Engineer: The target is a carrier domain-containing protein from Micromonosporaceae: MTDVFHRVRRVIATVAKIPEADIKPENPVTGLANVDSIVLLEVVARTELELGIEIDEEALFGIATVGEFVTACEQQLAEDEKGDNDGTTTQAAPDRAAGDVLRA

The starting binder is a nanobody, numbered sequentially along its chain: QVQLQESGGGLVQAGGSLRLSCAASERLLSFIVMGWFRQGPGKEREFAAAITMLRGSTYYADSVKGRFTISRDNDKNTVYLQMNSLKPDDTAVYYCAADKGFDNLNVYNPKDYAYWGQGTQVTVSS

Predicted structure:
């Protein structure tokens, strides 16, 4: 299975050091063992690197569950595959904001 | 035990400037978001500004946009609020707030912030 859920689950399991079997779509992200804010930031950063995406930060703040996080990743992947318009948006410019958390 | 300590409040004339500081007792990267809320006399606590730790994105209430600037210094574990072009309506106790979870976080909603400072008074005279 090459779907996004399995890749995200593997990242979470690796970063939080918990079994993949303990990670289900219905789980609250903050309810997983060993998951604090530093782990969450690392999960986001590694998932973005793994998938080659940058998830809209507002979409991240609407997320409660692992499944919702996976959906956000899938939506960003679909937008990237469809959209290559260089039009300016009010979101952070891609060349400025990428990886600020990673560099810290 | 997370502690947030505000400083930099005081009395200033309309049109003046103040810079508030919020020192955290732990690394800023241990939070997802930090922000400033304010409460005027007889009013509810309202959002002023926030900054995220993931990307450093900034958020402002419409009433302060263009006049206030939020920033951070990770080396000093401190978040700042630069307040310019102050108006009497900006008179309030200003609170630093922070949260560690993504879980349904609305950066504008004070109920979504788990940690709060004691507040610092800002008074803007006519």
């Amino acid at each position: 299975m090459t779907d996004v859920f399995h890749r995200v689950r593997r990242v979470i399991a690796t970063v939080a050091k918990i079994p993949e079997a303990d990670i289900k779509p219905e789980n609250p992200v903050t309810g997983l063992a060993n998951v604090d804010s530093i782990v969450l930031l690392e999960v986001v950063a590694r998932t973005e690197l793994e998938l080659g995406i940058e998830i809209d930060e507002e979409a991240l703040f609407g997320i409660a569950t692992v499944g919702e996080f996976v959906t956000a990743c899938e939506q960003q992947l679909a937008e990237d595959e469809k959209g290559d318009n260089d039009g300016t948006t009010t979101q952070a410019a891609p060349d400025r904001a990428a990886g600020d958390v990673l560099r810290a | 035990q997370v502690q947030l300590q505000e400083s930099g409040g005081g009395l200033v004339q309309a049109g003046g400037s103040l810079r508030l500081s919020c020192a955290a007792s732990e690394r800023l990267l241990s939070f997802i978001v930090m922000g400033w809320f304010r409460q005027g006399p007889g009013k509810e606590r309202e959002f002023a500004a926030a900054i995220t730790m993931l990307r450093g994105s900034t958020y402002y209430a419409d009433s302060v946009k263009g006049r206030f600037t939020i920033s951070r210094d990770n080396d000093k574990n401190t978040v700042y609020l630069q307040m310019n072009s102050l108006k009497p309506d900006d008179t309030a106790v200003y609170y630093c707030a922070a949260d560690k979870g993504f879980d349904n976080l609305n950066v504008y909603n004070p109920k979504d912030y788990a940690y709060w400072g004691q507040g610092t008074q800002v008074t803007v005279s006519s």

Where does it sit?

Analyst: On a mostly helical patch, where the target's L40, L41, V44 and F61 offer a hydrophobic surface bordered by S37 and the acidic E48 and E57. CDR1 lies by S37, CDR2 reaches the acids, and CDR3 rests against F61. All structures and changes in binding here are computed, not measured.

Engineer: Good or bad for predicted binding: L29S, T52S and D103P?

Analyst: Good, and this mutant becomes the current lead. In CDR1, L29 only grazed the target, whereas S29 hydrogen-bonds to the target's S37, as S30 did before, and packs against I38. In CDR2, S52 keeps the threonine's hydrogen bond to the target's E57. CDR3's P103 makes little contact, like the aspartate before it. The pose also shifts, so no single mutation can take the credit.

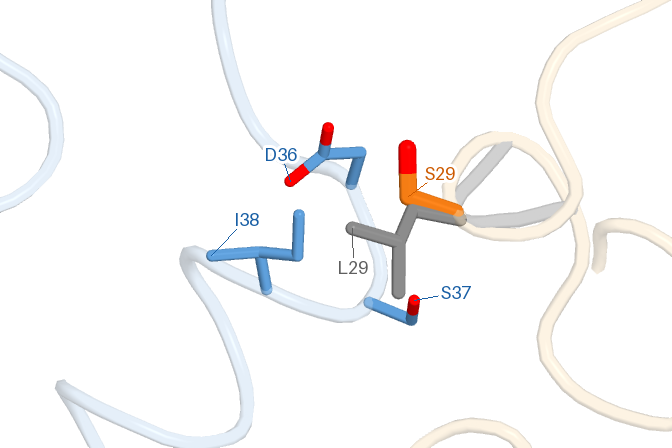
L29S beside the target's D36, S37 and I38, with the old binder overlaid on the new pose; old side chains are gray, new ones orange and target residues blue. Dashes in these pictures mark polar contacts in a single prediction; a bond that most other predictions lack is treated as absent in the text.

Engineer: Tell me whether F102L, N104I and L105R affect how it binds.

Analyst: They seem to: predicted binding improves greatly, making this the current lead. All are in CDR3. L102 still packs on the target's F61 and adds a backbone hydrogen bond to T30. Where N104 had little contact, I104 packs on F61 and takes over the backbone pairing with it from position 105, whose new arginine has no steady partner. The loop plausibly fits better with aliphatic side chains around that aromatic ring.

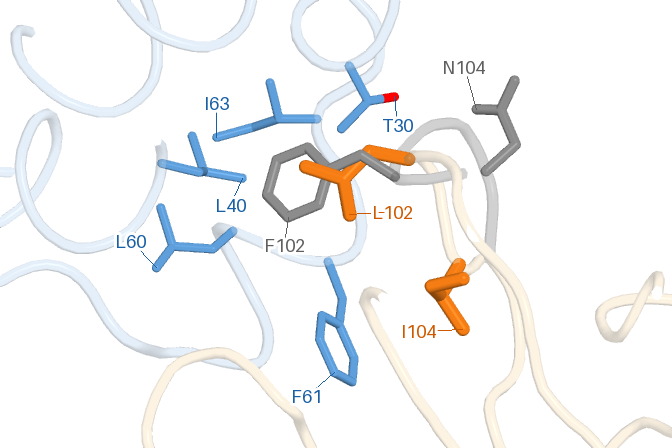
F102L and N104I near the target's T30, L40 and F61, with the old binder overlaid on the new pose.

Engineer: Is binding better after N106D and V107I, or not?

Analyst: Better, the prediction says, and both carry forward into the current lead. V107 merely brushed the target's F61, while the longer isoleucine packs against it. Position 106 has no steady contact before or after, so the added hydrophobic packing is the likelier cause, though neither mutation is tested alone.

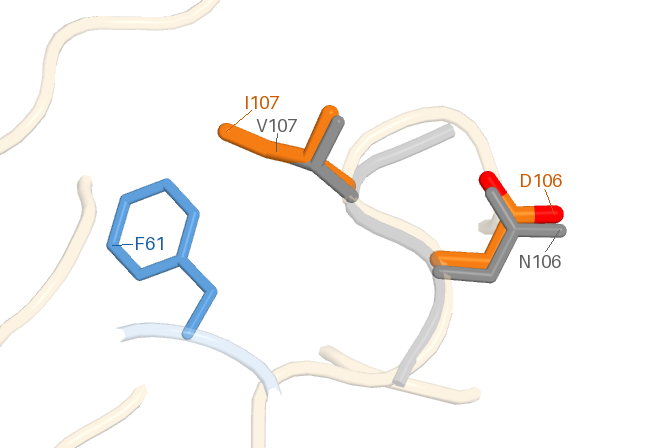
V107I and N106D with the target's F61.

Engineer: Should the F31Y, Y59K and P103G mutant keep, gain or lose binding?

Analyst: It is likely to lose a great deal. Position 31 stays peripheral. The lead's Y59 hydrogen-bonds to the target's E57 and packs on F61; lysine trades both for a salt bridge with E58. P103, now packed on the target's G62 and A64, gives way to a glycine that pairs with I63's backbone, and the binder's I104 loses its hold on F61. Proline may help keep this loop in shape.

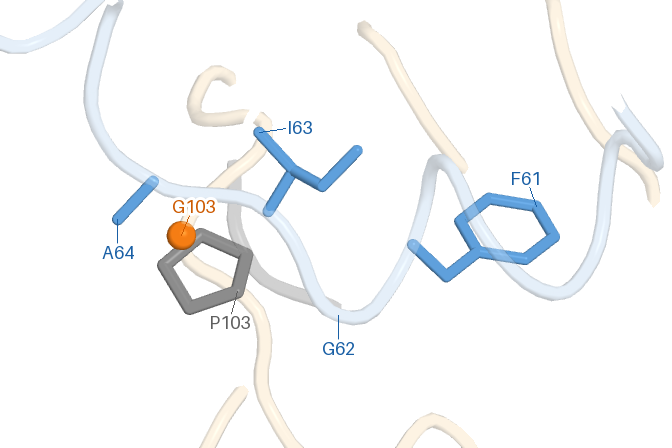
P103G beside the target's F61, G62, I63 and A64.

Engineer: Do L54F, S57T and I104R improve binding?

Analyst: No, they are predicted to make it much worse. CDR2's L54 packs on the target's S37, L40 and F61; the bulkier phenylalanine lies toward L41, V44 and L60, and the pose shifts. T57 keeps the serine's bond to the target's E57. R104 gives up F61 for contacts including a salt bridge with E68, and the binder's S29 loses its hydrogen bonds. The new contacts apparently don't repay those losses.

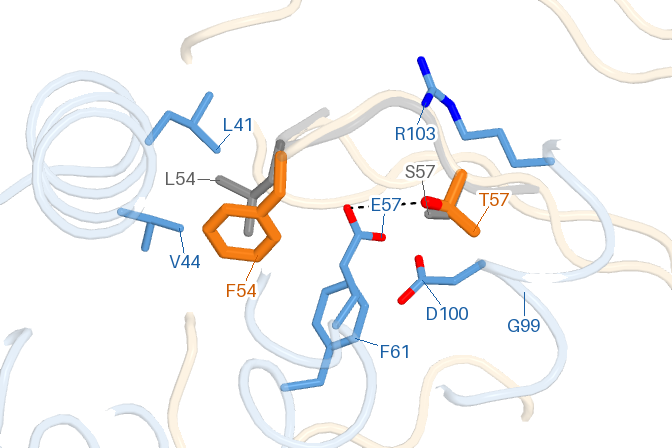
L54F and S57T near the target's L41, V44, E57 and F61, with the old binder overlaid on the new pose.

Engineer: Is binding worse or better with G56V, P103K and I104L?

Analyst: Far worse, as modelled. G56 had little contact and valine has no steady one. K103 keeps the target's G62 but not A64. L104 still packs on F61, yet lacks isoleucine's backbone bond to it, and the binder's L102 loses its bond to T30 and its packing on F61. Hydrophobicity at 104 seems insufficient unless the loop's backbone also lines up.

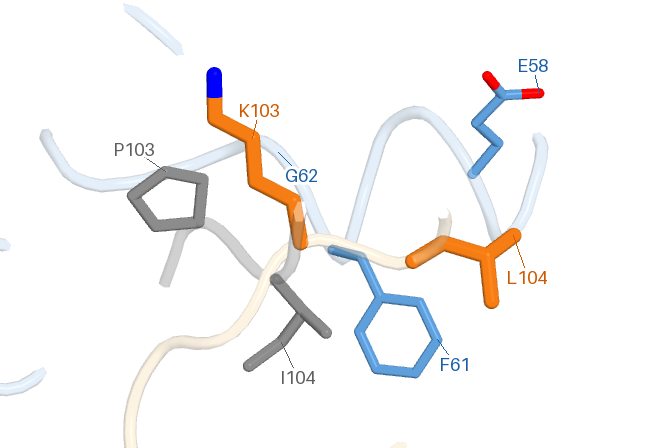
P103K and I104L near the target's E58, F61 and G62, with the old binder overlaid on the new pose.

Engineer: M53G with P103V: good or bad?

Analyst: Bad, with a large predicted loss and no reliable pose to inspect. In the lead, M53's backbone hydrogen-bonds to the target's S37, and P103 rests on G62 and A64. Adding a glycine and removing a proline could loosen both loops, but that is inference.

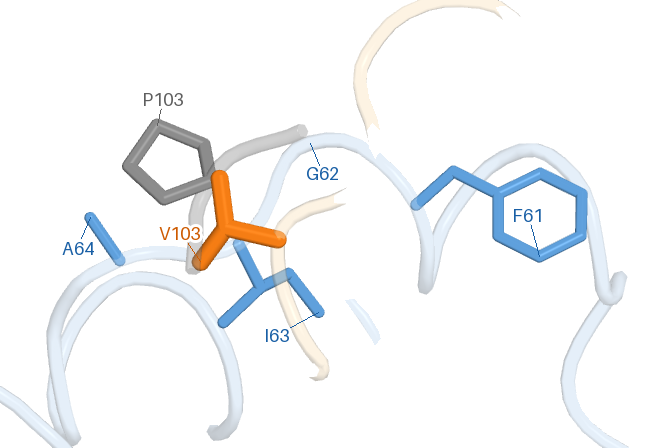
P103V with the target's F61, G62, I63 and A64.

Engineer: Tell me whether L54Y, R55N and S57D make a difference.

Analyst: They appear to: computed binding weakens sharply, and the binder's placement becomes uncertain. The lead's R55 forms a salt bridge with the target's E48 and hydrogen-bonds to I55 and E57; asparagine lacks both its charge and its reach. Aspartate at 57 would put an acid where serine bonds to one, and tyrosine adds bulk to L54's hydrophobic spot. Any of these could contribute.

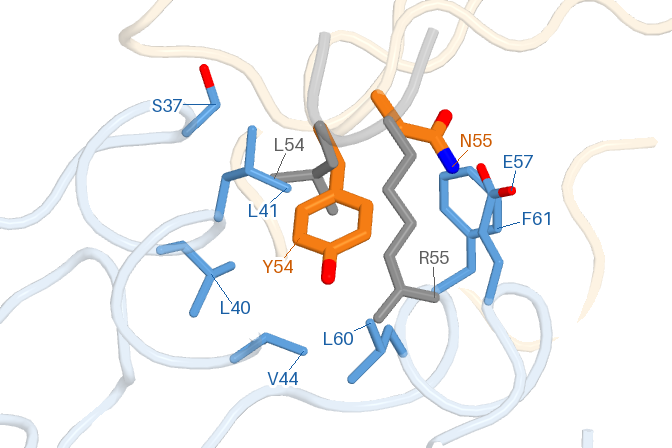
L54Y and R55N near the target's L40, V44, E57 and F61.

Engineer: After L54R, R55L and L102V, is binding better or not?

Analyst: Not. It is predicted to be far worse, with no dependable pose. The swap puts a charge where leucine met the target's L40 and F61, and a hydrocarbon where arginine met E48, which looks mismatched on both sides. Valine also shortens the side chain that lay against the target's T30 and F61.

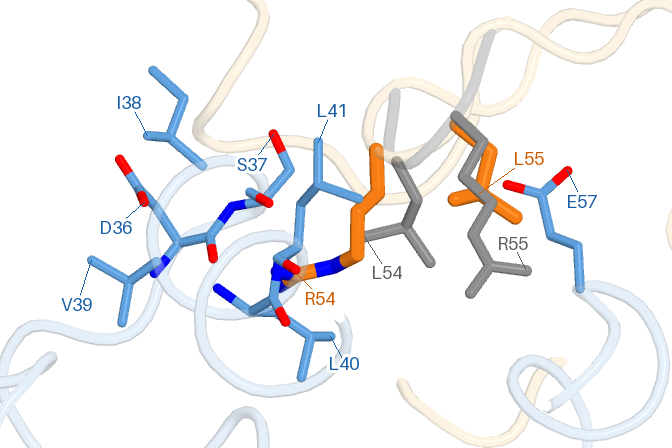
L54R and R55L laid onto the lead's pose, near the target's S37, L40, L41 and E57.

Engineer: Would you expect S57T, L102F and I107P to keep, gain or lose binding?

Analyst: I'd expect a heavy loss, and the model finds no convincing arrangement. Threonine kept the bond to the target's E57 earlier, so suspicion falls more on CDR3. There, L102 and I107 both pack on the target's F61; phenylalanine adds bulk, and proline constrains the backbone while offering less reach.

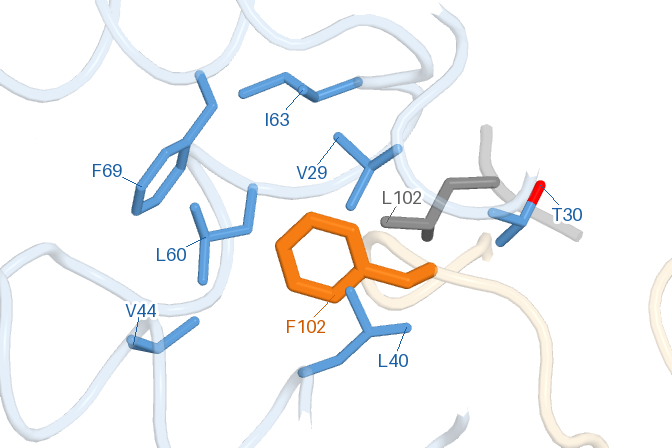
L102F near the target's V29, T30, L40 and L60.

Engineer: Does combining S52Q, S57F and G101A improve binding?

Analyst: No, predicted binding is worse, though less drastically. Both serines lose their hydrogen bonds to the target's E57: Q52 only packs on F61, and F57 only rests against the glutamate. A101 stays marginal, like the glycine. The binder's R55 swaps its backbone bond to E57 for a salt bridge, but small hydroxyl side chains seem to suit that carboxylate better.

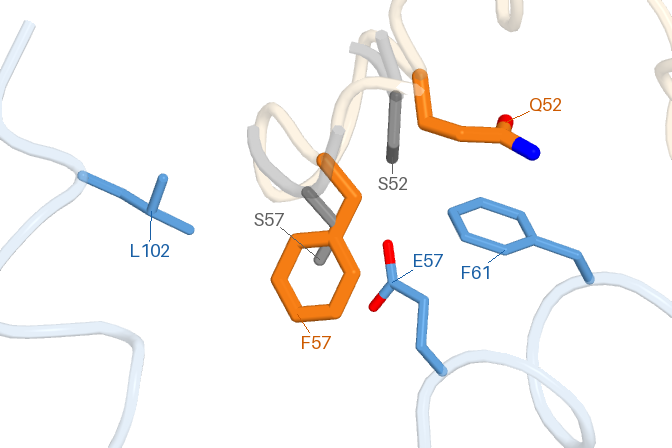
S52Q and S57F near the target's E57 and F61.

Engineer: Worse or better with S52D and G101K?

Analyst: Much worse, by prediction. D52 still packs on the target's F61, but replaces a hydrogen bond to E57 with a nearby negative charge, and the binder's R55 loses its backbone bond to E57. Position 101 only skims the target's T30 either way, so repulsion is the more evident explanation.

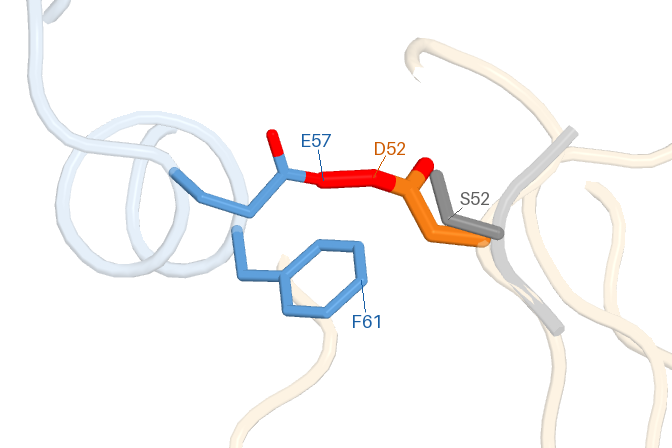
S52D beside the target's E57 and F61.

Engineer: Good or bad for binding: M53D, Y59F and P103D?

Analyst: Very bad in the prediction, which settles on no trustworthy pose. Phenylalanine lacks the hydroxyl that Y59 offers the target's E57. Aspartates replace M53, whose backbone bonds to S37, and P103, which packs on G62 and A64. Added negative charge may be unwelcome near this acidic site, but the effects can't be separated.

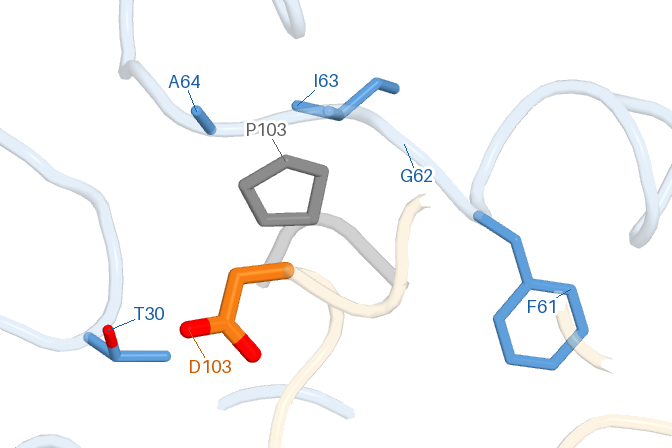
P103D near the target's T30, F61, G62 and A64.

Engineer: Tell me whether S29F, L102F and N109D affect binding.

Analyst: They seem to: modelled binding drops steeply. F29 retains the backbone bonds to the target's S37 and the packing on I38, but loses serine's hydrogen bond to D36. F102 spreads onto V29 and L40 while losing the backbone bond to T30. Position 109 has no steady contact either way. Broader packing apparently doesn't compensate for those polar contacts.

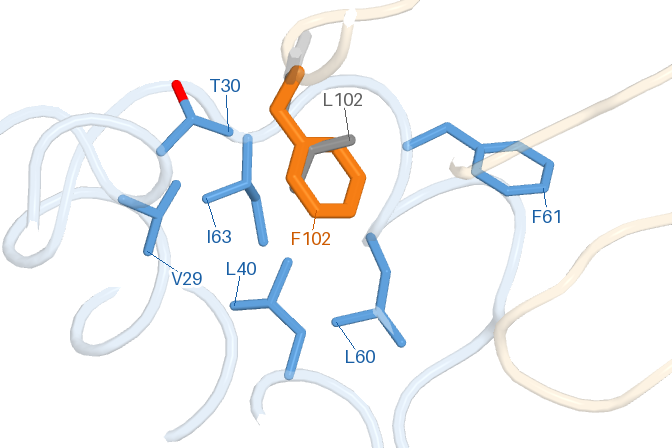
L102F among the target's V29, T30, L40 and F61.

Engineer: Is binding better after S29L and P103D, or not?

Analyst: Not; it is predicted to be much worse, and the pose is unresolved. Both restore starting residues, removing the hydroxyl that bonds to the target's D36 and the proline against G62 and A64. Since position 52 is untouched, at least one of these earlier mutations appears to matter in the current lead.

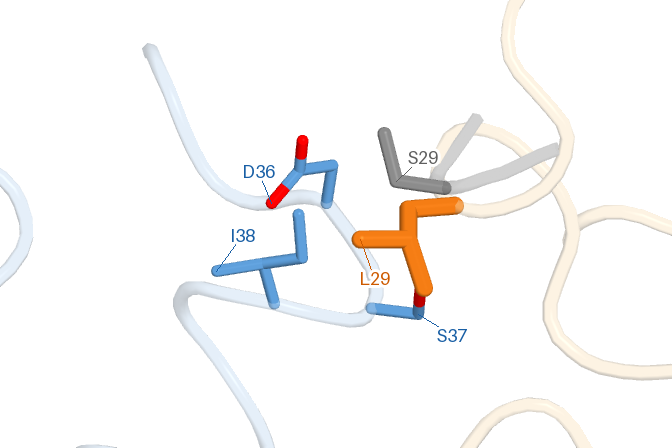
S29L laid onto the lead's pose, beside the target's D36, S37 and I38.

Engineer: Is the S52R, I104R and I107T mutant expected to keep, gain or lose binding?

Analyst: It is expected to lose badly, with no secure placement. All three original residues pack on the target's F61, which would now face two long, charged side chains and a smaller polar one. Arginine at 52 might seem a match for the target's E57, but may be too large for serine's place.

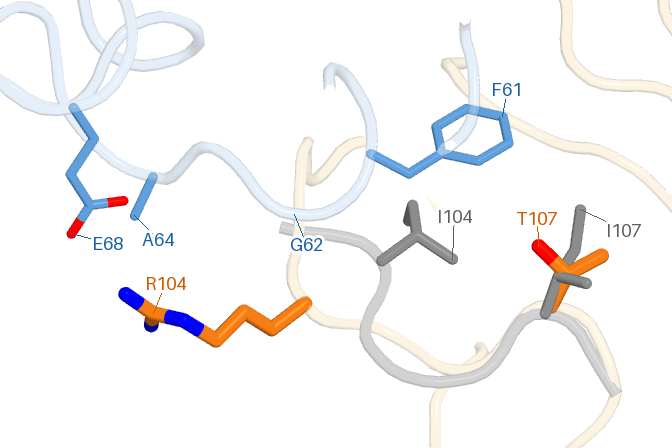
I104R and I107T laid onto the lead's pose, near the target's F61, G62, A64 and E68.

Engineer: Do R55A and L102W improve binding?

Analyst: No, computed binding is far worse, and there is no credible pose. Alanine cannot make arginine's salt bridge with the target's E48 or its side-chain bond to I55. Tryptophan may crowd the spot by T30 and F61 that leucine fills. Either could be responsible.

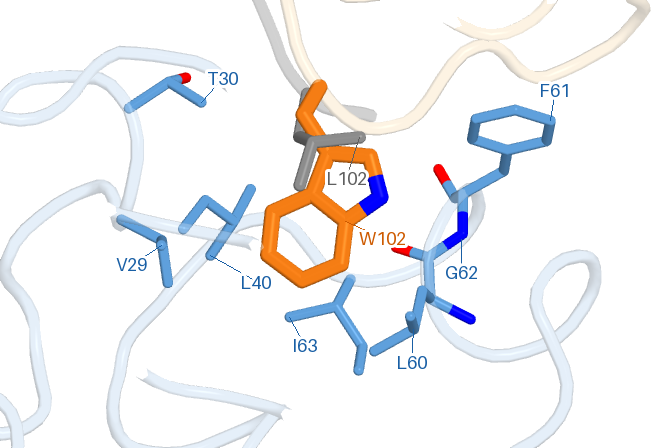
L102W laid onto the lead's pose, near the target's T30, L40 and F61.

Engineer: Is binding worse or better with S57P, P103A and I104V?

Analyst: Predicted to be worse by a wide margin. P57 touches the target's E57 without serine's hydrogen bond. A103 has no steady contact, V104 only brushes the target's F61, and the binder's L102 loses both that ring and its bond to T30. New salt bridges, from R55 to the target's E57 and R105 to E68, apparently cannot offset CDR3's lost grip.

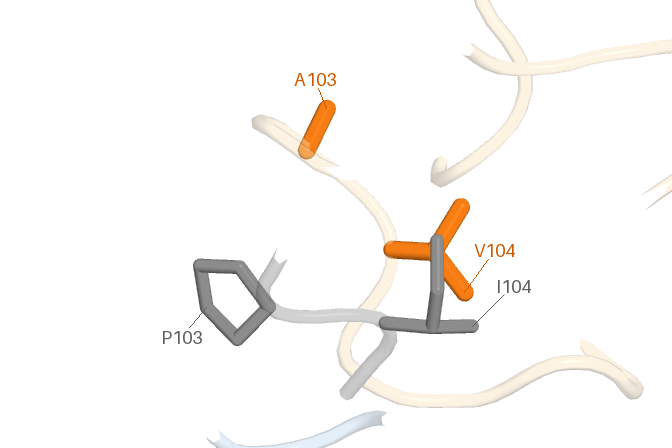
P103A and I104V with the old binder overlaid on the new pose and no target residue near enough to draw.

Engineer: Which design comes out best overall?

Analyst: The one carrying L29S, T52S, F102L, D103P, N104I, L105R, N106D and V107I. It has a confidently modelled interface and is predicted to bind far better than the start.

Its sequence is: QVQLQESGGGLVQAGGSLRLSCAASERLSSFIVMGWFRQGPGKEREFAAAISMLRGSTYYADSVKGRFTISRDNDKNTVYLQMNSLKPDDTAVYYCAADKGLPIRDIYNPKDYAYWGQGTQVTVSS

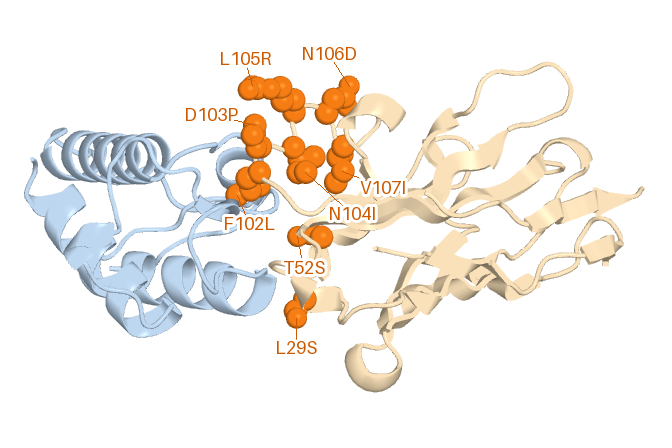
The whole final complex, with the target pale blue, the binder pale orange and side chains that differ from the start as orange spheres.

Engineer: What does this target want from a binder?

Analyst: Since the mutations came in groups, preferences at single positions are inferences. The predictions favor surrounding the target's F61 with aliphatic side chains: leucine at binder positions 54 and 102, and isoleucine at 104 and 107. Proline at 103 accompanies a CDR3 whose backbone bonds to the target's T30 and F61.

Around that core, they favor hydroxyls from the binder's S52, S57 and Y59 for the target's E57, arginine at 55 for E48, and serine at 29 for D36 and S37. They disfavor acids facing E57, larger rings at binder positions 54 and 102, replacing P103, and trading packing on the target's F61 for peripheral salt bridges.